# Shaping a nanobody against a Pontimonas N-acyltransferase

The target was an N-acyltransferase from Pontimonas, or possibly one domain of it. Its site combined a largely nonpolar loop surface with a neighbouring stretch rich in acidic residues.

Target sequence: MNLRWENKALEQCTPGEVLAFSKLRTDVFFLEQHITEEEIDRFDFDPQTRHIWCVEDDRVIGYVRVVHNDEPATEDLGVTTSIGRLVVDAHYRGAGIARGLMTRAIDHVDPSPVVLHAQTYIQDFYASLGFEPFGDVFDEAGIDHVRMIRPARQTPQ

Starting nanobody (VHH): QVQLQESGGGLVQAGGSLRLSCAASGRTSSIRIRGWFRQAPGKEREFVAAVFGSGGDTYNADSVKGRFTISRDNAKNTVSLQMNSLKPEDTAVYYCAAFRGAPTPPEPGEYWGQGTQVTVSS

Modelled complex:
């Protein structure tokens, strides 16, 4: 399997790239998961957002984004950097694509703290990457979620 | 059940210092994050500072970086907020908070103190 990885701001993407990773997101979240909430949001237009994706045979097979929100929710402990929209093509699940995407997102944000909203059933995956759950369980799009944070990294002595 | 009790609030002149403390009691073994929030009159409650795990990784809101320091005393099960170079804008009720790791409903995932008033006069 010959994988290519990309990490771009919107202005660095071609129109074809934007369409391709957006199609993957809507195929999974709208059509497979039946989510009815806004998928393309204001952060997709934000120049600070990093779009990170994986390509195999000229197809986008995985995507994640890193966003910066200068008005973070109090429940996110004032953390301005978050990771979201993690998605992998159904035929490529279980092949380490999600871990590769997350590792690249984390490398982009380190040493800064970062938050995400995890579906509760997949917490162990994020925990293996240094995220810790906190706060109340909440409903988002009809699915139970929990907030998770990866604290700021400090240089070991 | 976790109970949080703040202390150390009061009136202080601008440029002065104040130290808040928060004692925790009850079932604290699964508390992973301790923090301070504040609420000024007519405003939403906002994050101030947090300390993570038992090792003391910390995070401060940008508005208080360089002026406030959160610290933890595991032996006394307390978290403190050292507030230096205080400004009138820091006037608020300060709340201690504790966040449980791996919450299991209906057990609460977060706990709050009653709050302590800090007033910074010009």
């Amino acid at each position: 399997m010959n994988l290519r990885w990309e990490n771009k701001a919107l202005e660095q993407c071609t129109p074809g790239e934007v369409l391709a990773f957006s199609k993957l997101r809507t195929d999974v979240f709208f059509l497979e998961q039946h989510i009815t909430e806004e998928e393309i949001d204001r952060f997709d237009f934000d120049p600070q957002t990093r779009h990170i994706w994986c390509v195999e045979d000229d197809r986008v097979i995985g995507y994640v984004r890193v966003v910066h929100n200068d008005e973070p929710a109090t429940e996110d402990l004032g953390v301005t950097t978050s990771i979201g929209r993690l998605v992998v093509d159904a035929h490529y699940r279980g092949a380490g694509i999600a871990r590769g995407l997350m590792t690249r997102a984390i490398d982009h944000v380190d040493p800064s703290p970062v938050v995400l909203h995890a579906q509760t059933y997949i917490q162990d995956f994020y925990a293996s990457l240094g995220f810790e759950p906190f706060g109340d369980v909440f409903d988002e799009a009809g699915i139970d979620h929990v907030r998770m944070i990866r604290p700021a990294r400090q240089t070991p002595q | 059940q976790v109970q949080l009790q703040e202390s150390g609030g009061g009136l202080v002149q601008a440029g002065g210092s104040l130290r808040l403390s928060c004692a925790a009691s009850g079932r604290t073994s699964s508390i992973r994050i301790r923090g301070w929030f504040r609420q000024a009159p007519g405003k939403e409650r906002e994050f101030v500072a947090a300390v993570f795990g038992s090792g003391g990784d910390t995070y401060n809101a940008d508005s208080v970086k360089g002026r406030f320091t959160i610290s933890r005393d595991n032996a006394k099960n307390t978290v403190s907020l050292q507030m230096n170079s205080l400004k009138p804008e820091d006037t608020a009720v300060y709340y201690c908070a504790a966040f449980r790791g791996a919450p299991t409903p209906p057990e609460p995932g977060e706990y709050w103190g009653q709050g302590t008033q800090v007033t910074v006069s010009s």

Residues are numbered sequentially along each chain, not by an antibody scheme. All structures and effects on binding here were computational predictions, not measurements.

At the start, the binder's framework met target Thr74, Leu77 and Gly78, while CDR1 rested on Leu77 and Phe134. CDR2 covered a patch including Val79, Pro113, Ile149 and Pro151, and CDR3 reached Leu77 and the segment from Phe134 to Val137. Each design was compared with the reference, meaning the best design so far.

## 1. Tyr59 to Met

Changing CDR2 Tyr59 to Met left computed binding about the same, and the reference stood. Tyr had hydrogen-bonded to the backbone of target Gly78 and packed against Val79 and Pro113. Met lost the bond, kept the packing and reached Ile149, apparently an even trade.

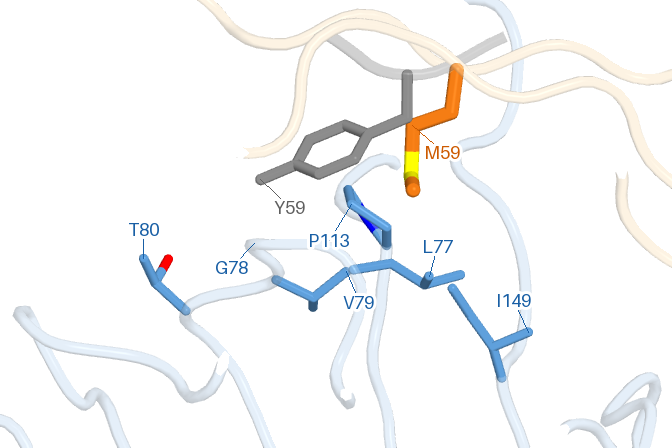
Binder Tyr59 (old side chain, gray) to Met (new, orange), with target residues in blue, including Gly78, Val79, Pro113 and Ile149. Only one of the repeated predictions is pictured each time, with dashes for its possible hydrogen bonds; the description keeps to bonds found in a majority of the models.

## 2. Arg34 to Ala and Asp57 to Ile

With CDR1 Arg34 changed to Ala and CDR2 Asp57 to Ile, the modelled interaction got stronger, and both entered the reference. Position 34 had no stable target contact before or after. Position 57 stayed against target Pro151, whose nonpolar ring plausibly suited Ile better than a carboxylate, while binder Phe52 lost touch with target Leu77. Neither change was tested alone, so the credit could not be divided.

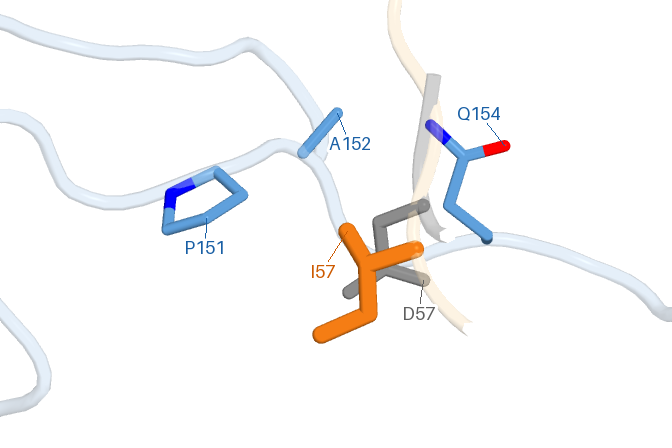
Binder Asp57 to Ile, with target Pro151, Ala152 and Gln154.

## 3. Thr58 to Gln and Gly101 to Glu

Changing CDR2 Thr58 to Gln and CDR3 Gly101 to Glu made predicted binding much weaker, and both were dropped. Thr58 had made no lasting contact, and Gly101 had only grazed target Pro133 and Phe134. The variant could not be placed reliably, leaving the cause open.

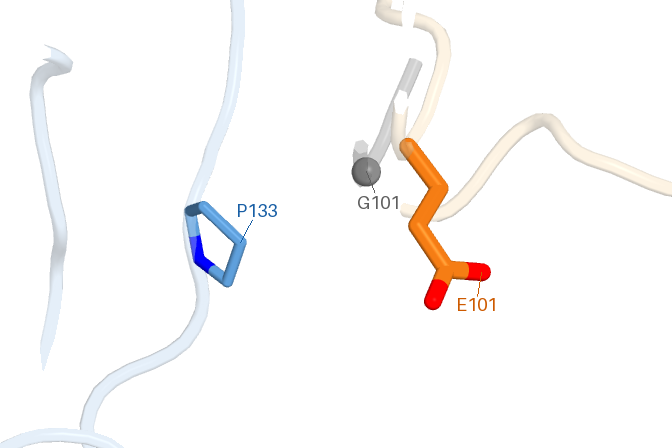
Binder Gly101 to Glu near target Pro133, with the variant laid onto the earlier pose.

## 4. Phe52 to Met

CDR2 Phe52 became Met, and computed binding went down, so Phe stayed. Its ring had lain against target Ile149 and Pro151, whereas Met gave no dependable pose. A broad, rigid ring probably covered this patch better than a flexible chain.

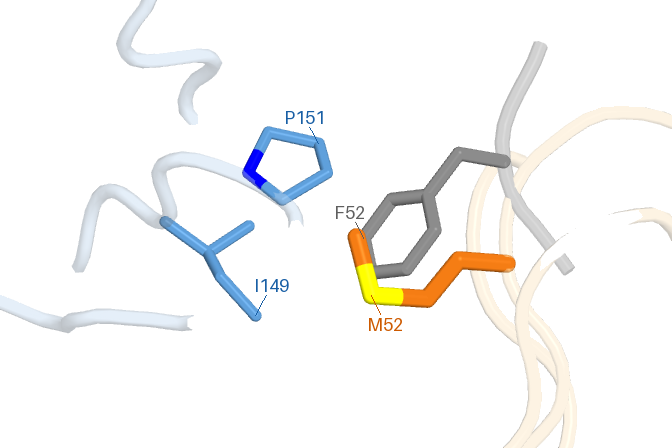
Binder Phe52 to Met, with target Ile149 and Pro151.

## 5. Gly101 to Asp

Changing Gly101 to Asp on its own sent computed binding sharply down, and it was discarded. The glancing contact with target Pro133 and Phe134 gave way to an uncertain pose. As with Glu, the loop may have lacked room for a side chain or needed glycine's backbone freedom, and negative charge near an acidic surface may have added to the cost.

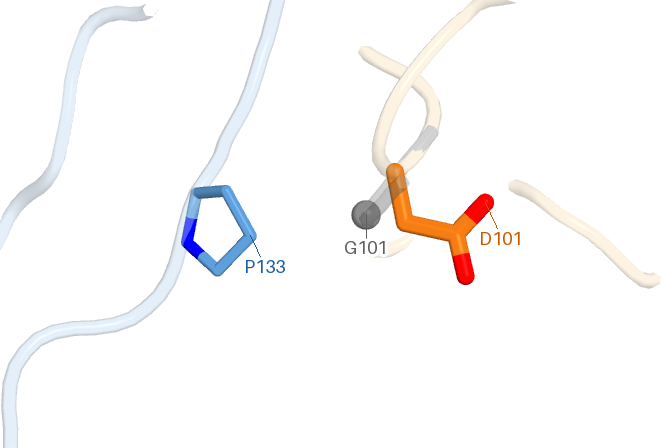
Binder Gly101 to Asp, beside target Pro133.

## 6. Gly101 to Ala and Pro105 to Arg

Two CDR3 changes, Gly101 to Ala and Pro105 to Arg, left predicted binding essentially level, and the pair was not kept. Ala101 had no stable contact. Arg105 retained proline's packing on target Val137 and added a salt bridge to Asp144, while binder Glu110 came against target Asp136. A gain at one position might have masked a loss at the other.

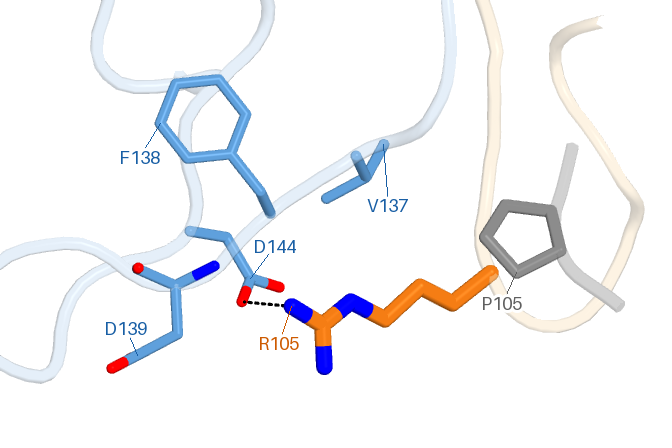
Binder Pro105 to Arg, with target Val137, Phe138, Asp139 and Asp144.

## 7. Pro105 to Arg

With Pro105 to Arg alone, predicted binding was stronger, and this became the reference. Arg again lay along target Val137 and paired with Asp144, and binder Pro103 gained contact with target Gly135. Arginine's aliphatic stem and charged tip suited a nonpolar residue beside an acid. The comparison also implied that Ala101 had cancelled the benefit in design 6.

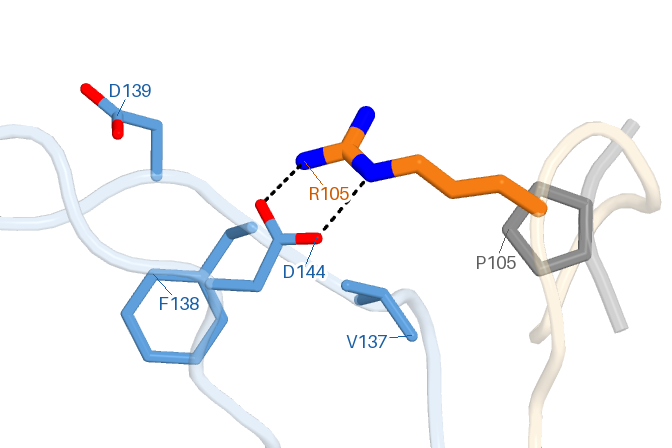
Binder Pro105 to Arg, shown among target Val137, Phe138, Asp139 and Asp144.

## 8. Arg100 to Thr and Pro103 to Arg

When CDR3 Arg100 became Thr and Pro103 became Arg, the modelled interaction got far weaker, and neither change was retained. Arg100 had shared a main-chain hydrogen bond with target Gly135, and Pro103 had nestled against Pro133, Gly135, Val137 and Val146. With no trustworthy pose for the variant, neither could be singled out.

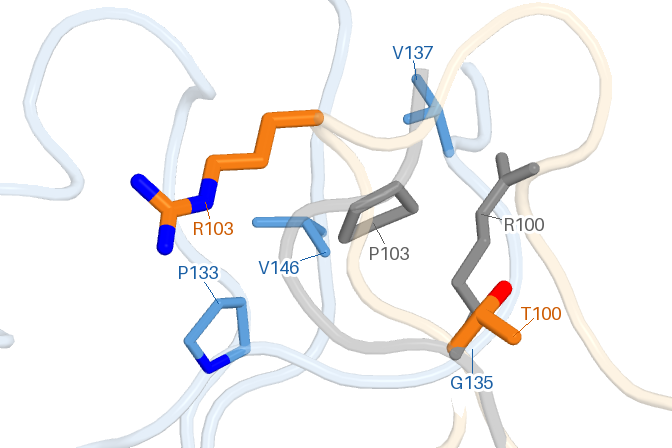
Binder Arg100 to Thr and Pro103 to Arg, laid onto the earlier pose, with target Pro133, Gly135, Val137 and Val146.

## 9. Pro106 to Thr

Computed binding went up when CDR3 Pro106 was changed to Thr, giving a new reference. Neither residue held a stable target contact, although binder Pro103 exchanged target Val137 for Asp136. The contacts did not clearly explain the gain; removing a rigid proline may have let the loop settle differently.

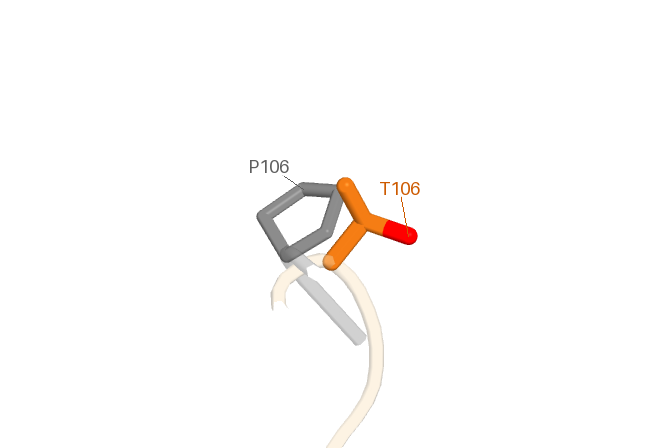
Binder Pro106 to Thr, with no target residue near enough to draw.

## 10. Pro103 to Arg

Changing Pro103 to Arg, now alone, made the modelled interaction stronger, and it was carried forward. Pro had packed along target Pro133 through Asp136 and against Val146, yet Arg only brushed Val137. The new contacts arose nearby. Binder Ala102 formed a main-chain hydrogen bond with target Gly135 and leaned on Asp136, and binder Arg105 added a salt bridge to target Asp139.

The benefit therefore seemed to come from a rearranged loop. This cast suspicion on Thr100 in design 8, although that design had also lacked Thr106.

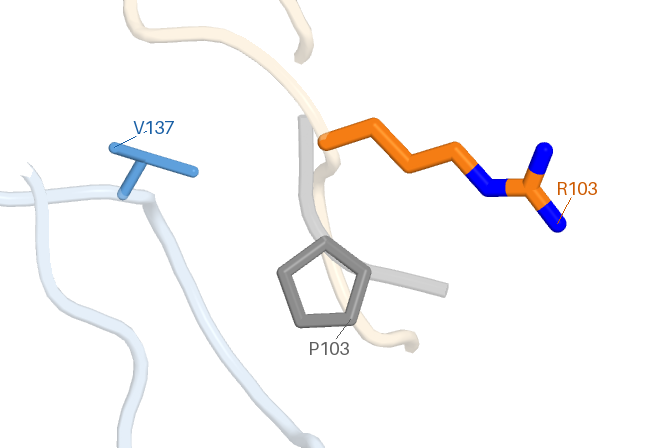
Binder Pro103 to Arg near target Val137, with the old binder laid onto the new pose.

## 11. Gly101 to Gln

Gly101 was changed to Gln, and predicted binding was weaker, so Gly remained. Gly had skimmed target Pro133, Phe134 and Gly135, while Gln hydrogen-bonded to target Gln123 and packed on Pro133. A cost from a neutral residue, despite its new contacts, suggested that space or backbone shape mattered here beyond charge.

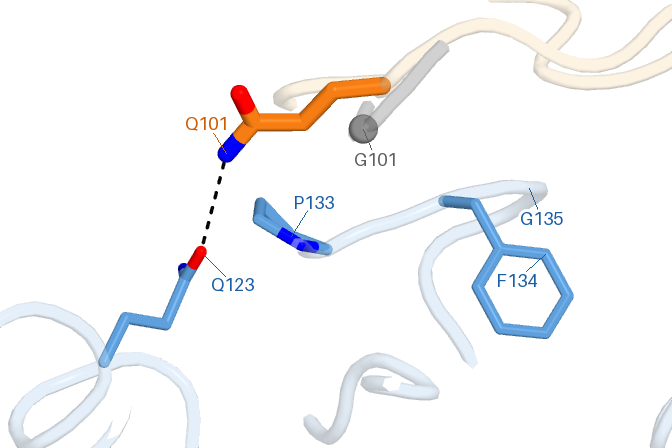
Binder Gly101 to Gln, with target Gln123, Pro133, Phe134 and Gly135.

## 12. Phe99 to Val

Changing CDR3 Phe99 to Val drove computed binding far down, and it was rejected. Phe had spanned target Leu77 and Phe134, linking the two sides of the site, and Val yielded no reliable pose. Though also hydrophobic, Val was probably too short to fill that space.

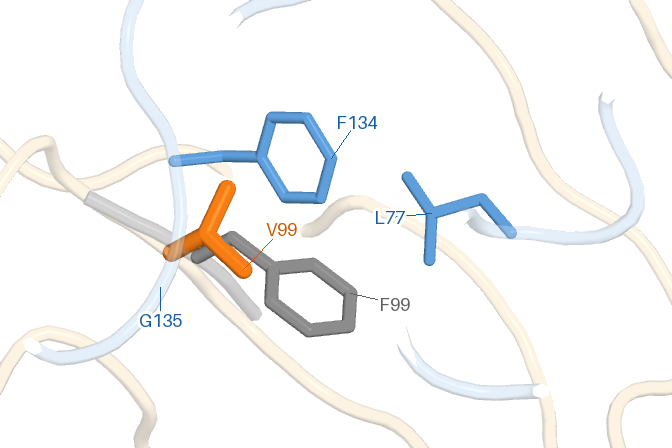
Binder Phe99 to Val, with target Leu77, Phe134 and Gly135.

## 13. Glu110 to Thr

The modelled interaction held steady when CDR3 Glu110 became Thr, and the reference kept Glu. Glu had sat against the like-charged target Asp136; Thr removed that pairing and hydrogen-bonded to Asp136 through its backbone. The apparent repulsion may have cost little.

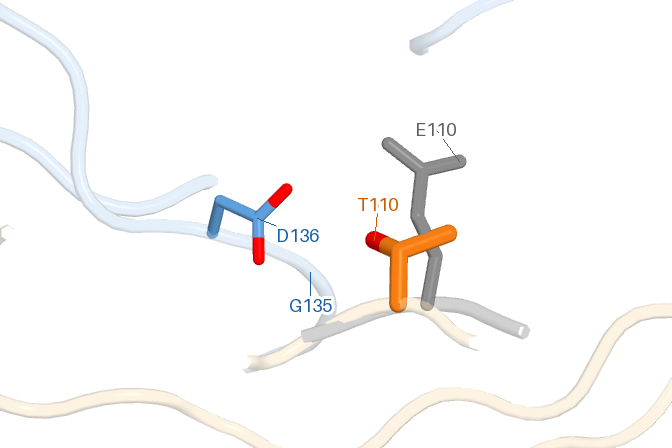
Binder Glu110 to Thr, with target Gly135 and Asp136.

## 14. Arg100 to Lys

Changing Arg100 to Lys made no real difference to predicted binding, so Arg stayed. Both formed the same main-chain hydrogen bond with target Gly135. Either long, basic residue seemed able to support this backbone arrangement, which the branched Thr may not have done.

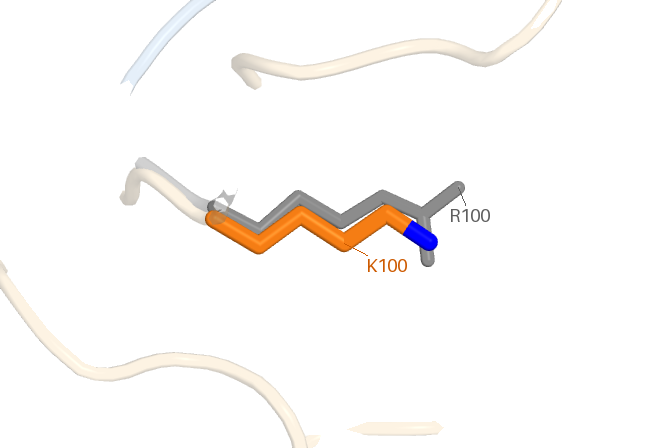
Binder Arg100 to Lys, with no target residue within drawing range.

## 15. Gly109 to His

With CDR3 Gly109 changed to His, predicted binding was much weaker, and the change was dropped. The glycine backbone had hydrogen-bonded to target Gly135 and Asp136, whereas His merely grazed these and Val137. Binder Arg105 lost its salt bridge to target Asp139, and a new one from binder Arg103 to target Asp124 did not compensate. The bulky ring probably prevented the close approach of the two backbones.

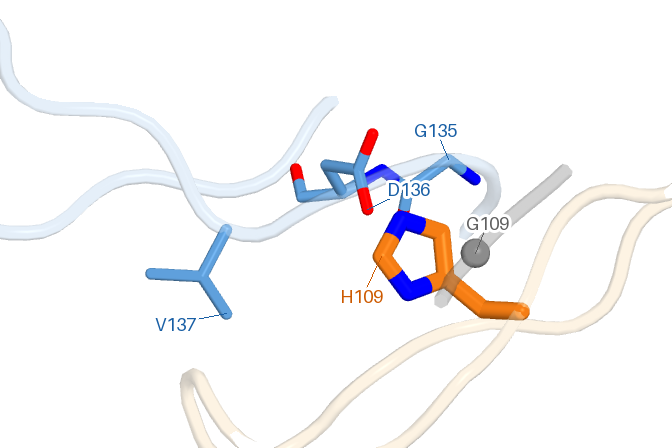
Binder Gly109 to His, with target Gly135, Asp136 and Val137.

## 16. Tyr59 to Met

Tyr59 to Met, repeated on the current reference, again left computed binding about level and was not adopted. Tyr now packed on target Val79 and Pro113 without its earlier hydrogen bond. Met kept Pro113 and traded Val79 for Ile149 and Pro151, suggesting that either large side chain could cover this surface.

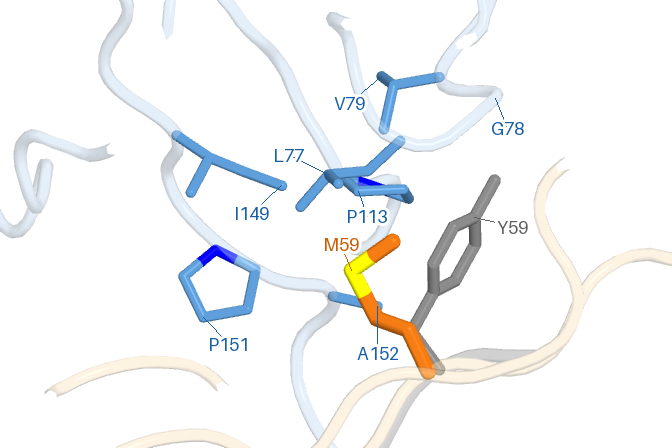
Binder Tyr59 to Met, with target residues including Val79, Pro113, Ile149 and Pro151.

## The resulting nanobody

Design 10 was the best overall, with a confidently modelled interface and far stronger predicted binding than the start. It carried Arg34 to Ala, Asp57 to Ile, Pro103 to Arg, Pro105 to Arg and Pro106 to Thr.

Final sequence: QVQLQESGGGLVQAGGSLRLSCAASGRTSSIRIAGWFRQAPGKEREFVAAVFGSGGITYNADSVKGRFTISRDNAKNTVSLQMNSLKPEDTAVYYCAAFRGARTRTEPGEYWGQGTQVTVSS

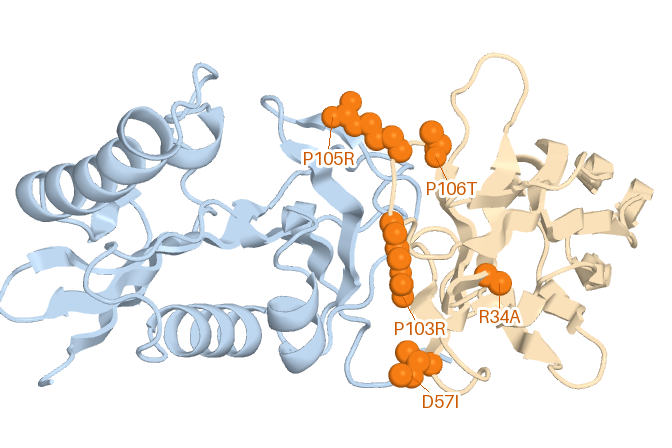
The final complex, with the target pale blue, the binder pale orange and side chains that differ from the start as orange spheres.

## What this target wanted

On the nonpolar surface, the predictions favored large hydrophobic side chains: binder Phe99 across target Leu77 and Phe134, Phe52 on Ile149 and Pro151, and Tyr or Met at 59 over Pro113. Ile57 on target Pro151 helped as part of a pair with Ala34. Binder Ile33, Phe37, Arg45 and Phe47 held their contacts but were never varied.

On the acidic side, they favored a CDR3 whose backbone bonded to target Gly135 through positions 100, 102 and 109, with Arg105 reaching target Asp139 and Asp144. Arg or Lys served at 100, and Glu or Thr at 110. Arg103 and Thr106 were preferred to the original prolines, apparently through loop shape.

The predictions argued against replacing Phe52 with Met, shrinking Phe99, or adding side chains at Gly101 and Gly109, even where doing so created a new contact.